Side-chain variants of a minibinder against bacterial thioredoxin

The target was a bacterial thioredoxin, with the sequence: MAESANVITLTDDNFEDEVIGADQPVLVDFWATWCGPCRQIAPIVEELADEYEGQAKIGKVDVDENPQTAQEYGVRSIPTLLFFKDGEAKEQVVGAAGKQPLKENLEALLGQPA

The starting minibinder had the sequence: RRYEGLSFEEAARALMRRMRRAGHSRPHLRAFARRLARIGRLGPDVGARELRRLLAQPPRSPSEDYRALRRIERRAAAQ

Predicted starting complex, target first:
């Protein structure tokens, strides 16, 4: 379960509705419990979820519990962050990243016409 | 127009062909196919009618068409 109320727990069962069917940009954090660097970005993901509430959706996929979604998008290492607009992955960040690069990717998608 | 009289299966195939021609990604095409399969199980007569209406409209964005399928599924399930 997500630590912030604004972080969506994404699963193989709801990914399509929450991400492909979204009318806002979506940031998806692919992670696992054994991933140390994933803990470094977790608070950043929570901050972004609160900051972009109503403008973008922020979700997390546990790759051990949801292997179909990880396989669909070719996620081979974690953390991996995918940035979706109109149901398509537009940008990818692999590895632990700071808040500013993630925010810049979200801002770019918010500035694009749909 | 040319979609009158299509069975559910024929309408679903026509929608998938339209999506492939538009160049949608493989994850999108699989998501659409899964949704269409559910609609066909829940209410194929409602599904056929609603898909024919969707096909008669110009294509929209992938997320808009996906949300339209969700609405069709709800209608198919509600009978």
């Amino acid at each position: 379960m997500a630590e912030s109320a604004n972080v969506i727990t994404l699963t193989d069962d709801n990914f399509e509705d929450e991400v492909i069917g979204a009318d806002q940009p979506v940031l998806v954090d692919f992670w696992a419990t054994w991933c140390g660097p994933c803990r470094q970005i977790a608070p950043i993901v929570e901050e972004l979820a609160d900051e972009y509430e109503g403008q973008a959706k922020i979700g997390k996929v546990d790759v051990d519990e949801n292997p179909q979604t990880a396989q669909e998008y070719g996620v081979r290492s974690i953390p991996t962050l995918l940035f979706f607009k109109d149901g398509e992955a537009k940008e990818q960040v692999v590895g632990a990243a700071g808040k500013q690069p993630l925010k810049e990717n979200l801002e770019a998608l918010l500035g694009q016409p749909a | 127009r040319r979609y009158e009289g299509l069975s559910f299966e024929e309408a679903a195939r026509a929608l998938m062909r339209r999506m492939r021609r538009a160049g949608h990604s493989r994850p999108h095409l699989r998501a659409f196919a899964r949704r269409l399969a559910r609609i066909g199980r829940l209410g194929p007569d409602v599904g056929a009618r609603e898909l024919r209406r969707l096909l008669a409209q110009p294509p929209r964005s992938p997320s808009e068409d996906y949300r339209a399928l969700r609405r069709i599924e709800r209608r198919a399930a509600a009978q």

Every structure and binding effect described here was predicted by computation rather than measured.

1. The first variant had isoleucine in place of Ser63, a residue of the binder's fourth helix that lay against the target's Asp86 and hydrogen-bonded to it through both backbone and side chain. Its predicted effect on binding, relative to the starting design, was a large reduction. No reliable bound arrangement emerged, possibly because isoleucine lacks a hydroxyl and adds branched bulk at a close polar contact. The starting design remained the current lead.

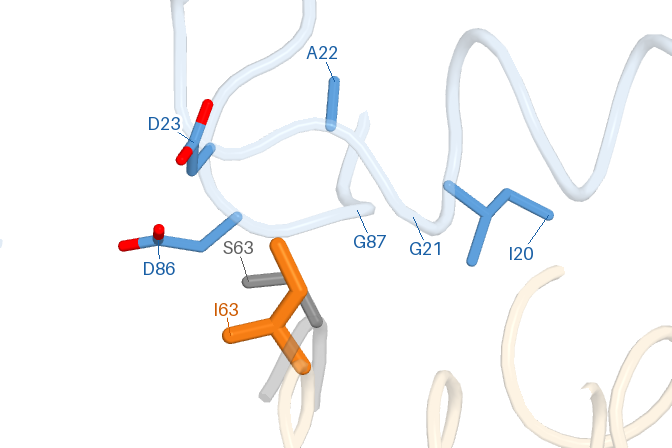
Isoleucine (orange) in place of Ser63 (gray), with target residues Ile20 to Asp23, Asp86 and Gly87 in blue. Each close-up shows one of several predicted models, with close polar atoms joined by dashes; the text counts only contacts that most of the models share.

2. Methionine was put in place of Tyr66, also in the fourth helix, which hydrogen-bonded to the target's Glu16 and Asp17 and rested on Glu16, Ile20 and Gly21. In summary, the prediction was a severe setback. The binder could not be placed with confidence, suggesting that a flexible hydrophobic chain was no substitute for a flat ring bearing a hydroxyl.

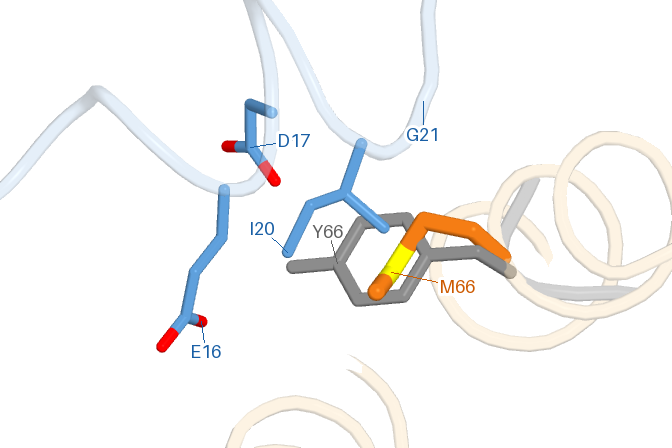
Methionine in place of Tyr66, superimposed on the earlier design's pose, with target residues Glu16, Asp17, Ile20 and Gly21.

3. Histidine in place of Ser63 again altered a hydrogen-bonding partner of the target's Asp86. In the model, this edit made the binder adhere less well than the current lead. Its contacts were uncertain. Histidine can donate a hydrogen bond, but its ring may have been too large to use the geometry available to serine.

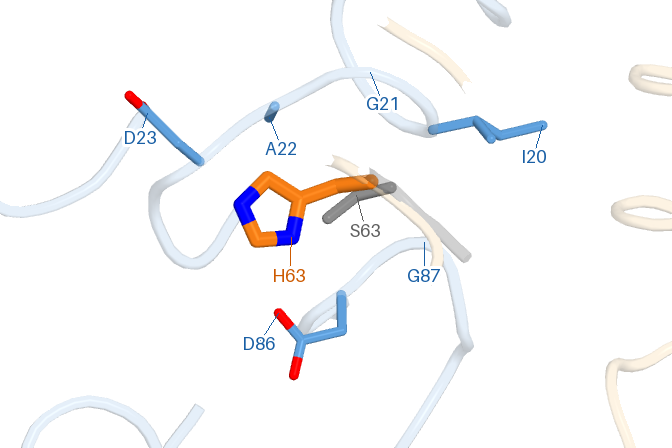
Histidine in place of Ser63, with target residues Ile20 to Asp23, Asp86 and Gly87.

4. Alanine was put in place of Arg67, which reached from the fourth helix to hydrogen-bond with the target backbone at Gly21 and Ala22, while lying along Gly21 and Asp23. With this edit, the binder was predicted to grip far less well than the current lead. The complex was poorly defined, probably because a methyl group can neither span that distance nor donate hydrogen bonds.

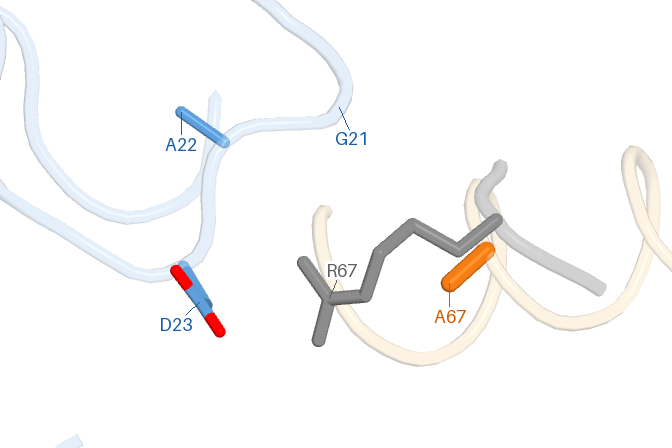
Alanine in place of Arg67, with target residues Gly21, Ala22 and Asp23.

5. The next variant carried lysine in place of Arg70, a fourth-helix residue that only grazed the target's Asp17. Computed binding moved neither up nor down appreciably, and the current lead was retained. Lysine lay against Asp17 and formed a salt bridge with it, but the binder's His28 lost contact with target Ile20, and binder Tyr66 lost its hydrogen bond to Asp17. These changes may have cancelled out.

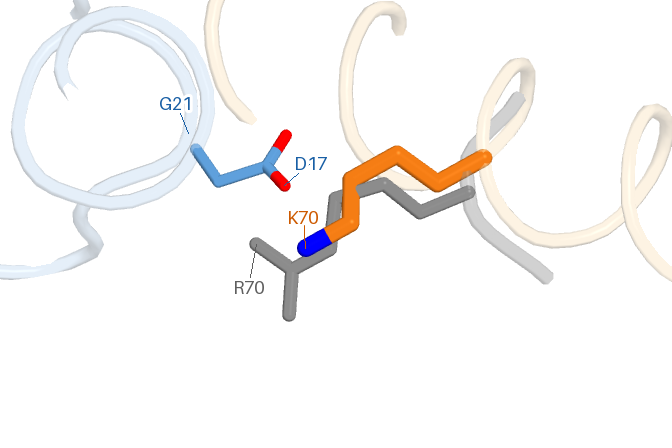
Lysine in place of Arg70, with target residues Asp17 and Gly21.

6. Asparagine was introduced in place of Ala31, which sat in the binder's second helix against the target's Glu16. The modelled effect was to reduce binding relative to the current lead. No dependable contacts could be assigned, but the helix plausibly approached the target too closely here to accommodate much more than a methyl group.

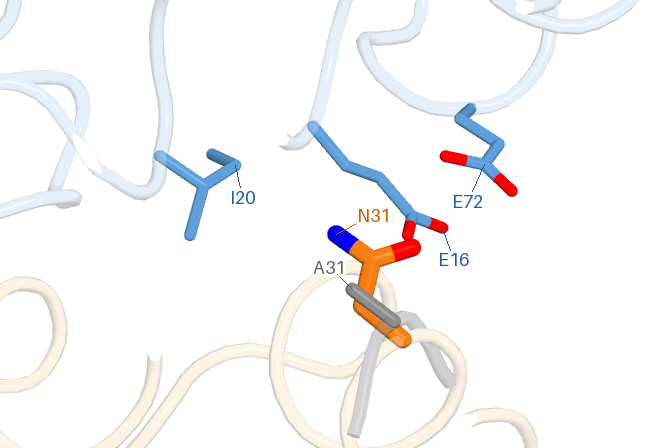
Asparagine in place of Ala31, with target residues Glu16, Ile20 and Glu72.

7. Lysine in place of Ser61 changed a binder loop residue that hydrogen-bonded to the target's Asp86. Overall, the edit was predicted to be neutral, and the current lead stood. Lysine leaned on Asp86 without forming a salt bridge, and the binder's Ser63 also ceased to hydrogen-bond to that aspartate. Either the new packing compensated, or these particular bonds contributed little.

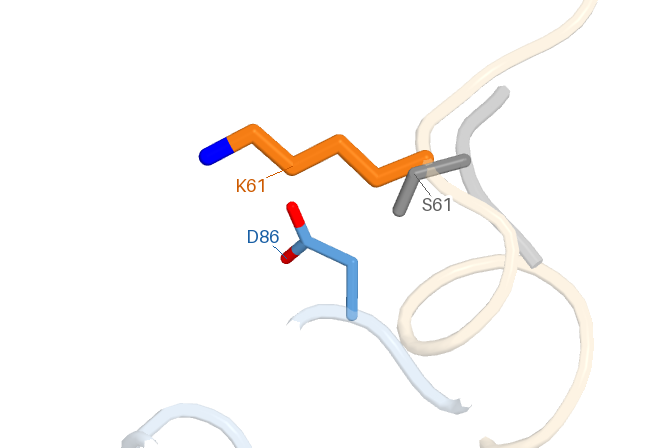
Lysine in place of Ser61, with the target's Asp86.

8. Glutamate was put in place of Ser63, the helical serine that touched and hydrogen-bonded to the target's Asp86. This left the binder with much lower predicted affinity than the current lead. The model settled on no clear complex. A longer side chain probably crowded the site, and its negative charge may also have been repelled by Asp86.

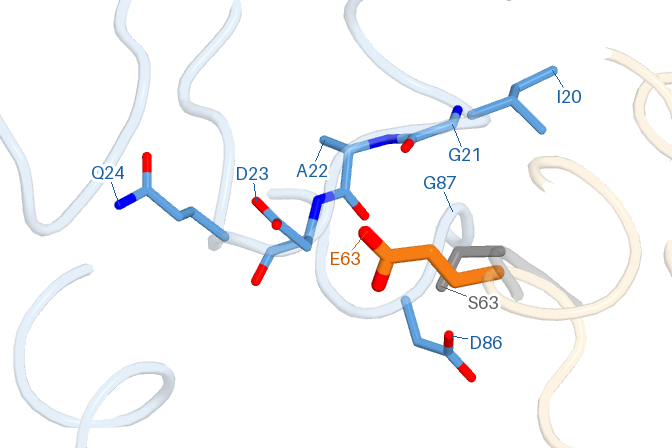
Glutamate in place of Ser63, superimposed on the earlier design's pose, with target residues Ile20 to Gln24, Asp86 and Gly87.

9. Arginine in place of Tyr66 exchanged the residue that covered the target's Ile20 and Gly21 and hydrogen-bonded to Glu16 and Asp17. The resulting binder was expected to hold the target far more weakly than the current lead. Its position was uncertain. Although positive charge might suit the nearby carboxylates, it apparently could not replace the fit of the aromatic ring.

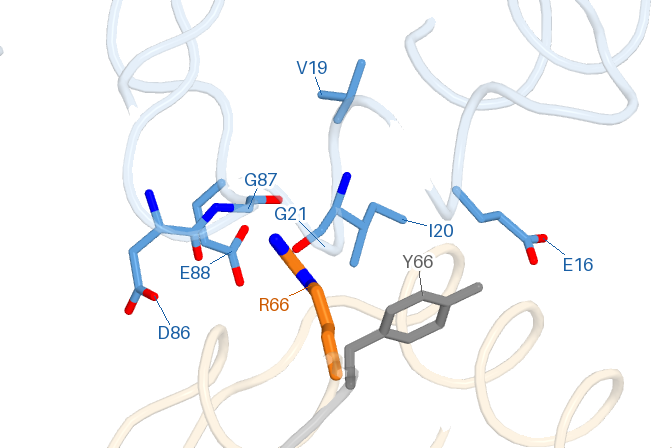
Arginine in place of Tyr66, superimposed on the earlier design's pose, with target residues including Glu16, Ile20, Asp86 and Glu88.

10. Histidine was put in place of Ser61, the loop's hydrogen-bonding partner for the target's Asp86. According to the model, binding moved downward from the current lead. Histidine scarcely reached Asp86, and hydrogen bonds from binder Ser63 to Asp86 and from binder Tyr66 to target Asp17 disappeared. Meanwhile, the binder's His24 gained a hydrogen bond to target Glu88, and its Arg38 a salt bridge to target Glu16. Each loss had been tolerated in an earlier variant, so the contacts did not clearly explain the decline.

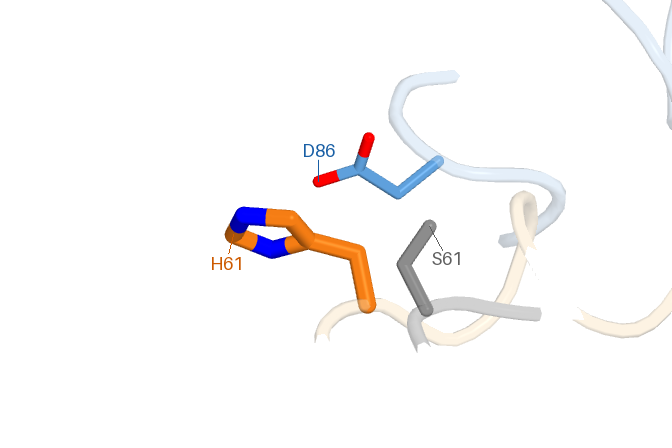
Histidine in place of Ser61, with the target's Asp86.

11. Another variant had asparagine in place of Tyr66, whose side chain spanned the target helix at Glu16, Asp17, Ile20 and Gly21. Its computed effect was to weaken binding greatly relative to the current lead. No trustworthy arrangement was obtained. Asparagine can form hydrogen bonds, but probably lacked the reach and broad packing surface of tyrosine.

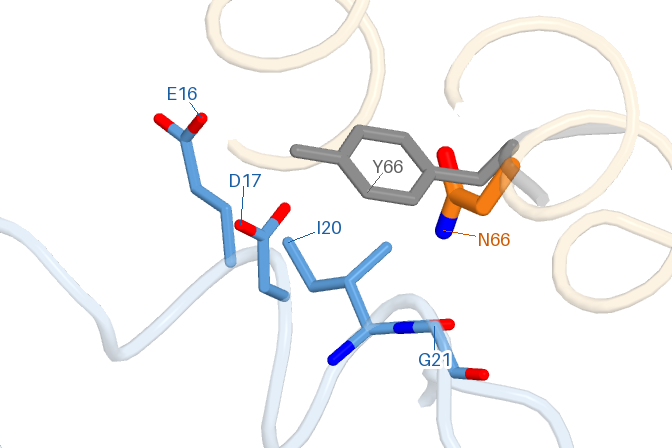
Asparagine in place of Tyr66, superimposed on the earlier design's pose, with target residues Glu16, Asp17, Ile20 and Gly21.

12. Lysine in place of Ala31 put a positive charge where a methyl group had touched the target's Glu16. The prediction amounted to a major setback against the current lead. The interface could not be defined, and any attraction to the glutamate was presumably outweighed by the difficulty of housing a long side chain.

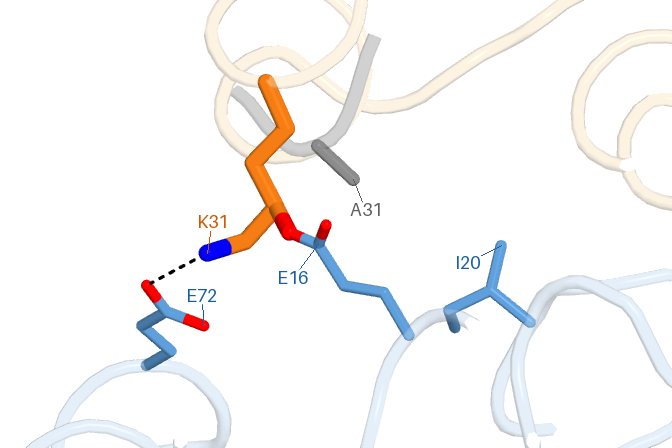
Lysine in place of Ala31, with target residues Glu16, Ile20 and Glu72.

13. Arginine was then put in place of Ala31, at the same contact with the target's Glu16. As modelled, the edit made the binder cling less firmly than the current lead. The bound geometry was again unreliable. Crowding remained a likely cause, although size alone could not explain why arginine was penalized less than lysine.

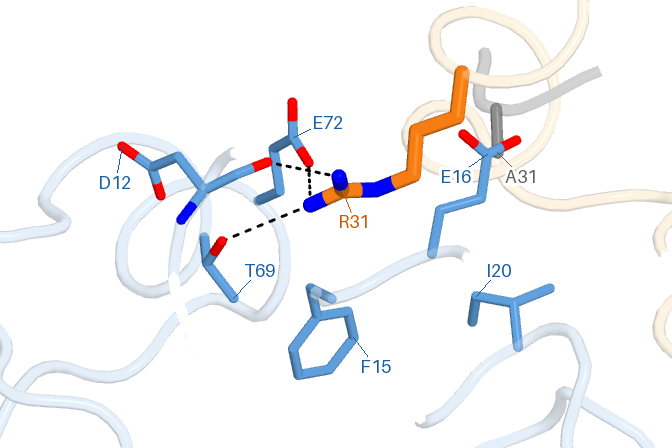
Arginine in place of Ala31, with target residues including Phe15, Glu16, Ile20 and Glu72.

14. Methionine in place of Arg70 put an uncharged side chain where arginine had made only glancing contact with the target's Asp17. With this edit, the binder was predicted to grip far better, and the variant became the current lead. Methionine settled against Asp17, binder Arg38 gained a salt bridge to target Glu16, and binder Tyr66 lost its hydrogen bond to Asp17. Since lysine had also reached Asp17 without benefit, the gain may have reflected methionine's nonpolar character more than contact alone.

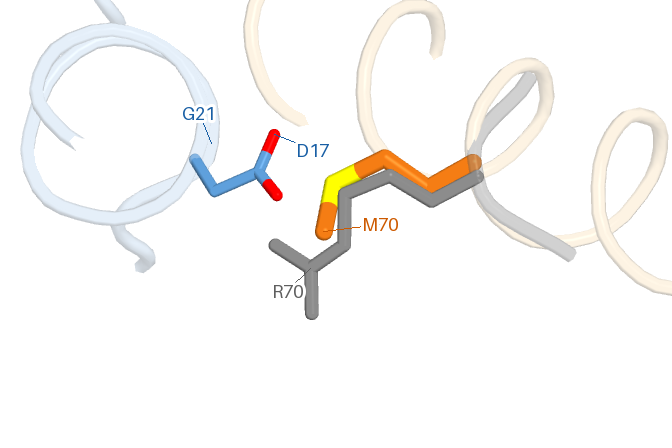
Methionine in place of Arg70, with target residues Asp17 and Gly21.

15. With Met70 retained, leucine was put in place of Ala31, the small residue adjoining the target's Glu16. Predicted binding fell steeply from that of the current lead. No convincing complex formed in the model. Polar, charged and hydrophobic replacements had now all fared worse than alanine, which pointed to limited space as the shared cause.

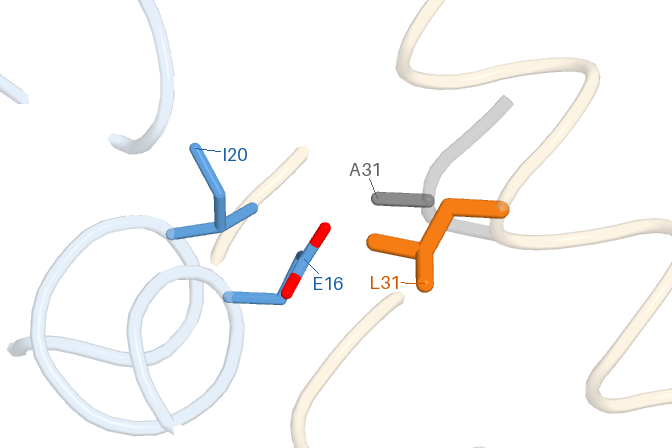
Leucine in place of Ala31, with target residues Glu16 and Ile20.

16. Lysine in place of Arg35 altered a second-helix residue that formed a salt bridge with the target's Asp17. The predicted effect was to improve binding, and this variant, carrying Lys35 and Met70, became the current lead. The salt bridge persisted, while binder Tyr66 came to rest on Asp17 and hydrogen-bonded to it instead of target Glu16. However, binder Arg38 lost its bridge to Glu16, binder Ser25 lost its backbone hydrogen bond to target Glu88, and binder Glu73 approached the like-charged Asp17. The smaller lysine may have allowed a closer fit around Asp17, though these mixed changes left the cause uncertain.

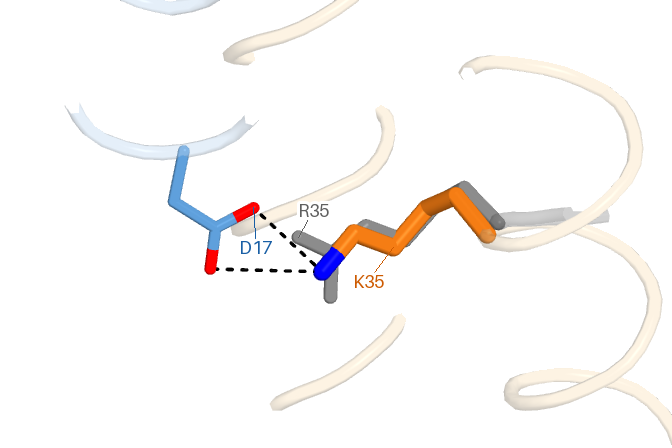
Lysine in place of Arg35, with the target's Asp17.

17. Leucine was put in place of His28, a second-helix residue that, in the current lead, touched the target's Ile20, Gly87 and Glu88 and hydrogen-bonded to the Gly87 backbone. The edit raised the binder's predicted affinity and was carried into the current lead. Leucine kept the same neighbours without the hydrogen bond. Binder Ser25 regained its backbone bond to Glu88, binder Ser63 gained hydrogen bonds to the target backbone at Ile20 and Ala22, and binder Tyr66 lost contact with target Gly21. A nonpolar side chain probably suited the surface around Ile20 better.

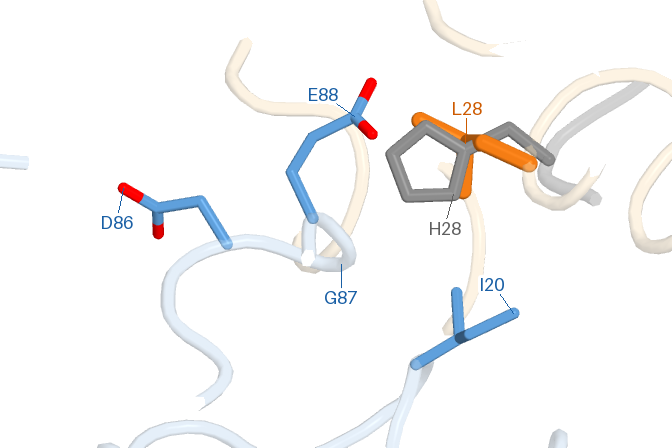
Leucine in place of His28, with target residues Ile20, Asp86, Gly87 and Glu88.

18. Arginine in place of Leu28 brought a charge to the position that rested on the target's Ile20, Gly87 and Glu88. With this edit, the binder's computed grip was far weaker, and the current lead was kept. Arginine lay against Glu88, formed a salt bridge with it and hydrogen-bonded to the target backbone at Asp86, but no longer covered Ile20 or Gly87. Binder Ser25 lost its backbone bond to Glu88, while binder Tyr66 returned to target Gly21. The new polar contacts apparently did not repay the lost hydrophobic packing.

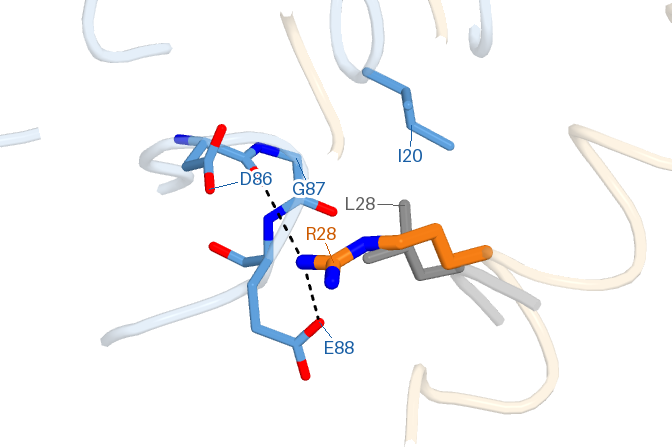
Arginine in place of Leu28, with target residues Ile20, Asp86, Gly87 and Glu88.

The best design overall combined leucine in place of His28, lysine in place of Arg35 and methionine in place of Arg70. It had a confidently modelled interface and was predicted to bind far better than the starting design.

Its sequence was: RRYEGLSFEEAARALMRRMRRAGHSRPLLRAFARKLARIGRLGPDVGARELRRLLAQPPRSPSEDYRALMRIERRAAAQ

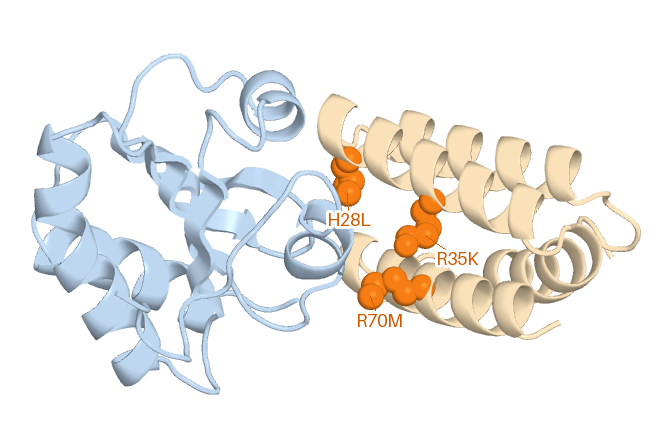
The final complex, with the target in pale blue, the binder in pale orange and the side chains that differ from the start as orange spheres.

Taken together, the predictions favored a binder that met this acidic surface with two helices, combining polar contacts with close packing. On the binder's fourth helix, they favored a small hydroxyl-bearing serine at position 63, beside target Asp86 and the neighbouring backbone; tyrosine at 66, across target Glu16, Asp17 and Ile20; arginine at 67, bonding to the target backbone at Gly21 and Ala22; and nonpolar methionine at 70, against Asp17. On the second helix, they favored hydrophobic leucine at 28, against target Ile20; compact alanine at 31; and lysine at 35, paired with Asp17. The binder's Ser25, Pro27, Arg30 and Arg34 also contacted the target, but their importance was not tested.

The predictions disfavored enlarging the binder's Ala31 or Ser63, replacing its Tyr66 ring, truncating Arg67, or placing histidine at position 61, where lysine was tolerated. They also gave no support to adding positive charge merely because a target carboxylate lay nearby: at positions 28 and 70, nonpolar side chains outperformed alternatives that formed salt bridges.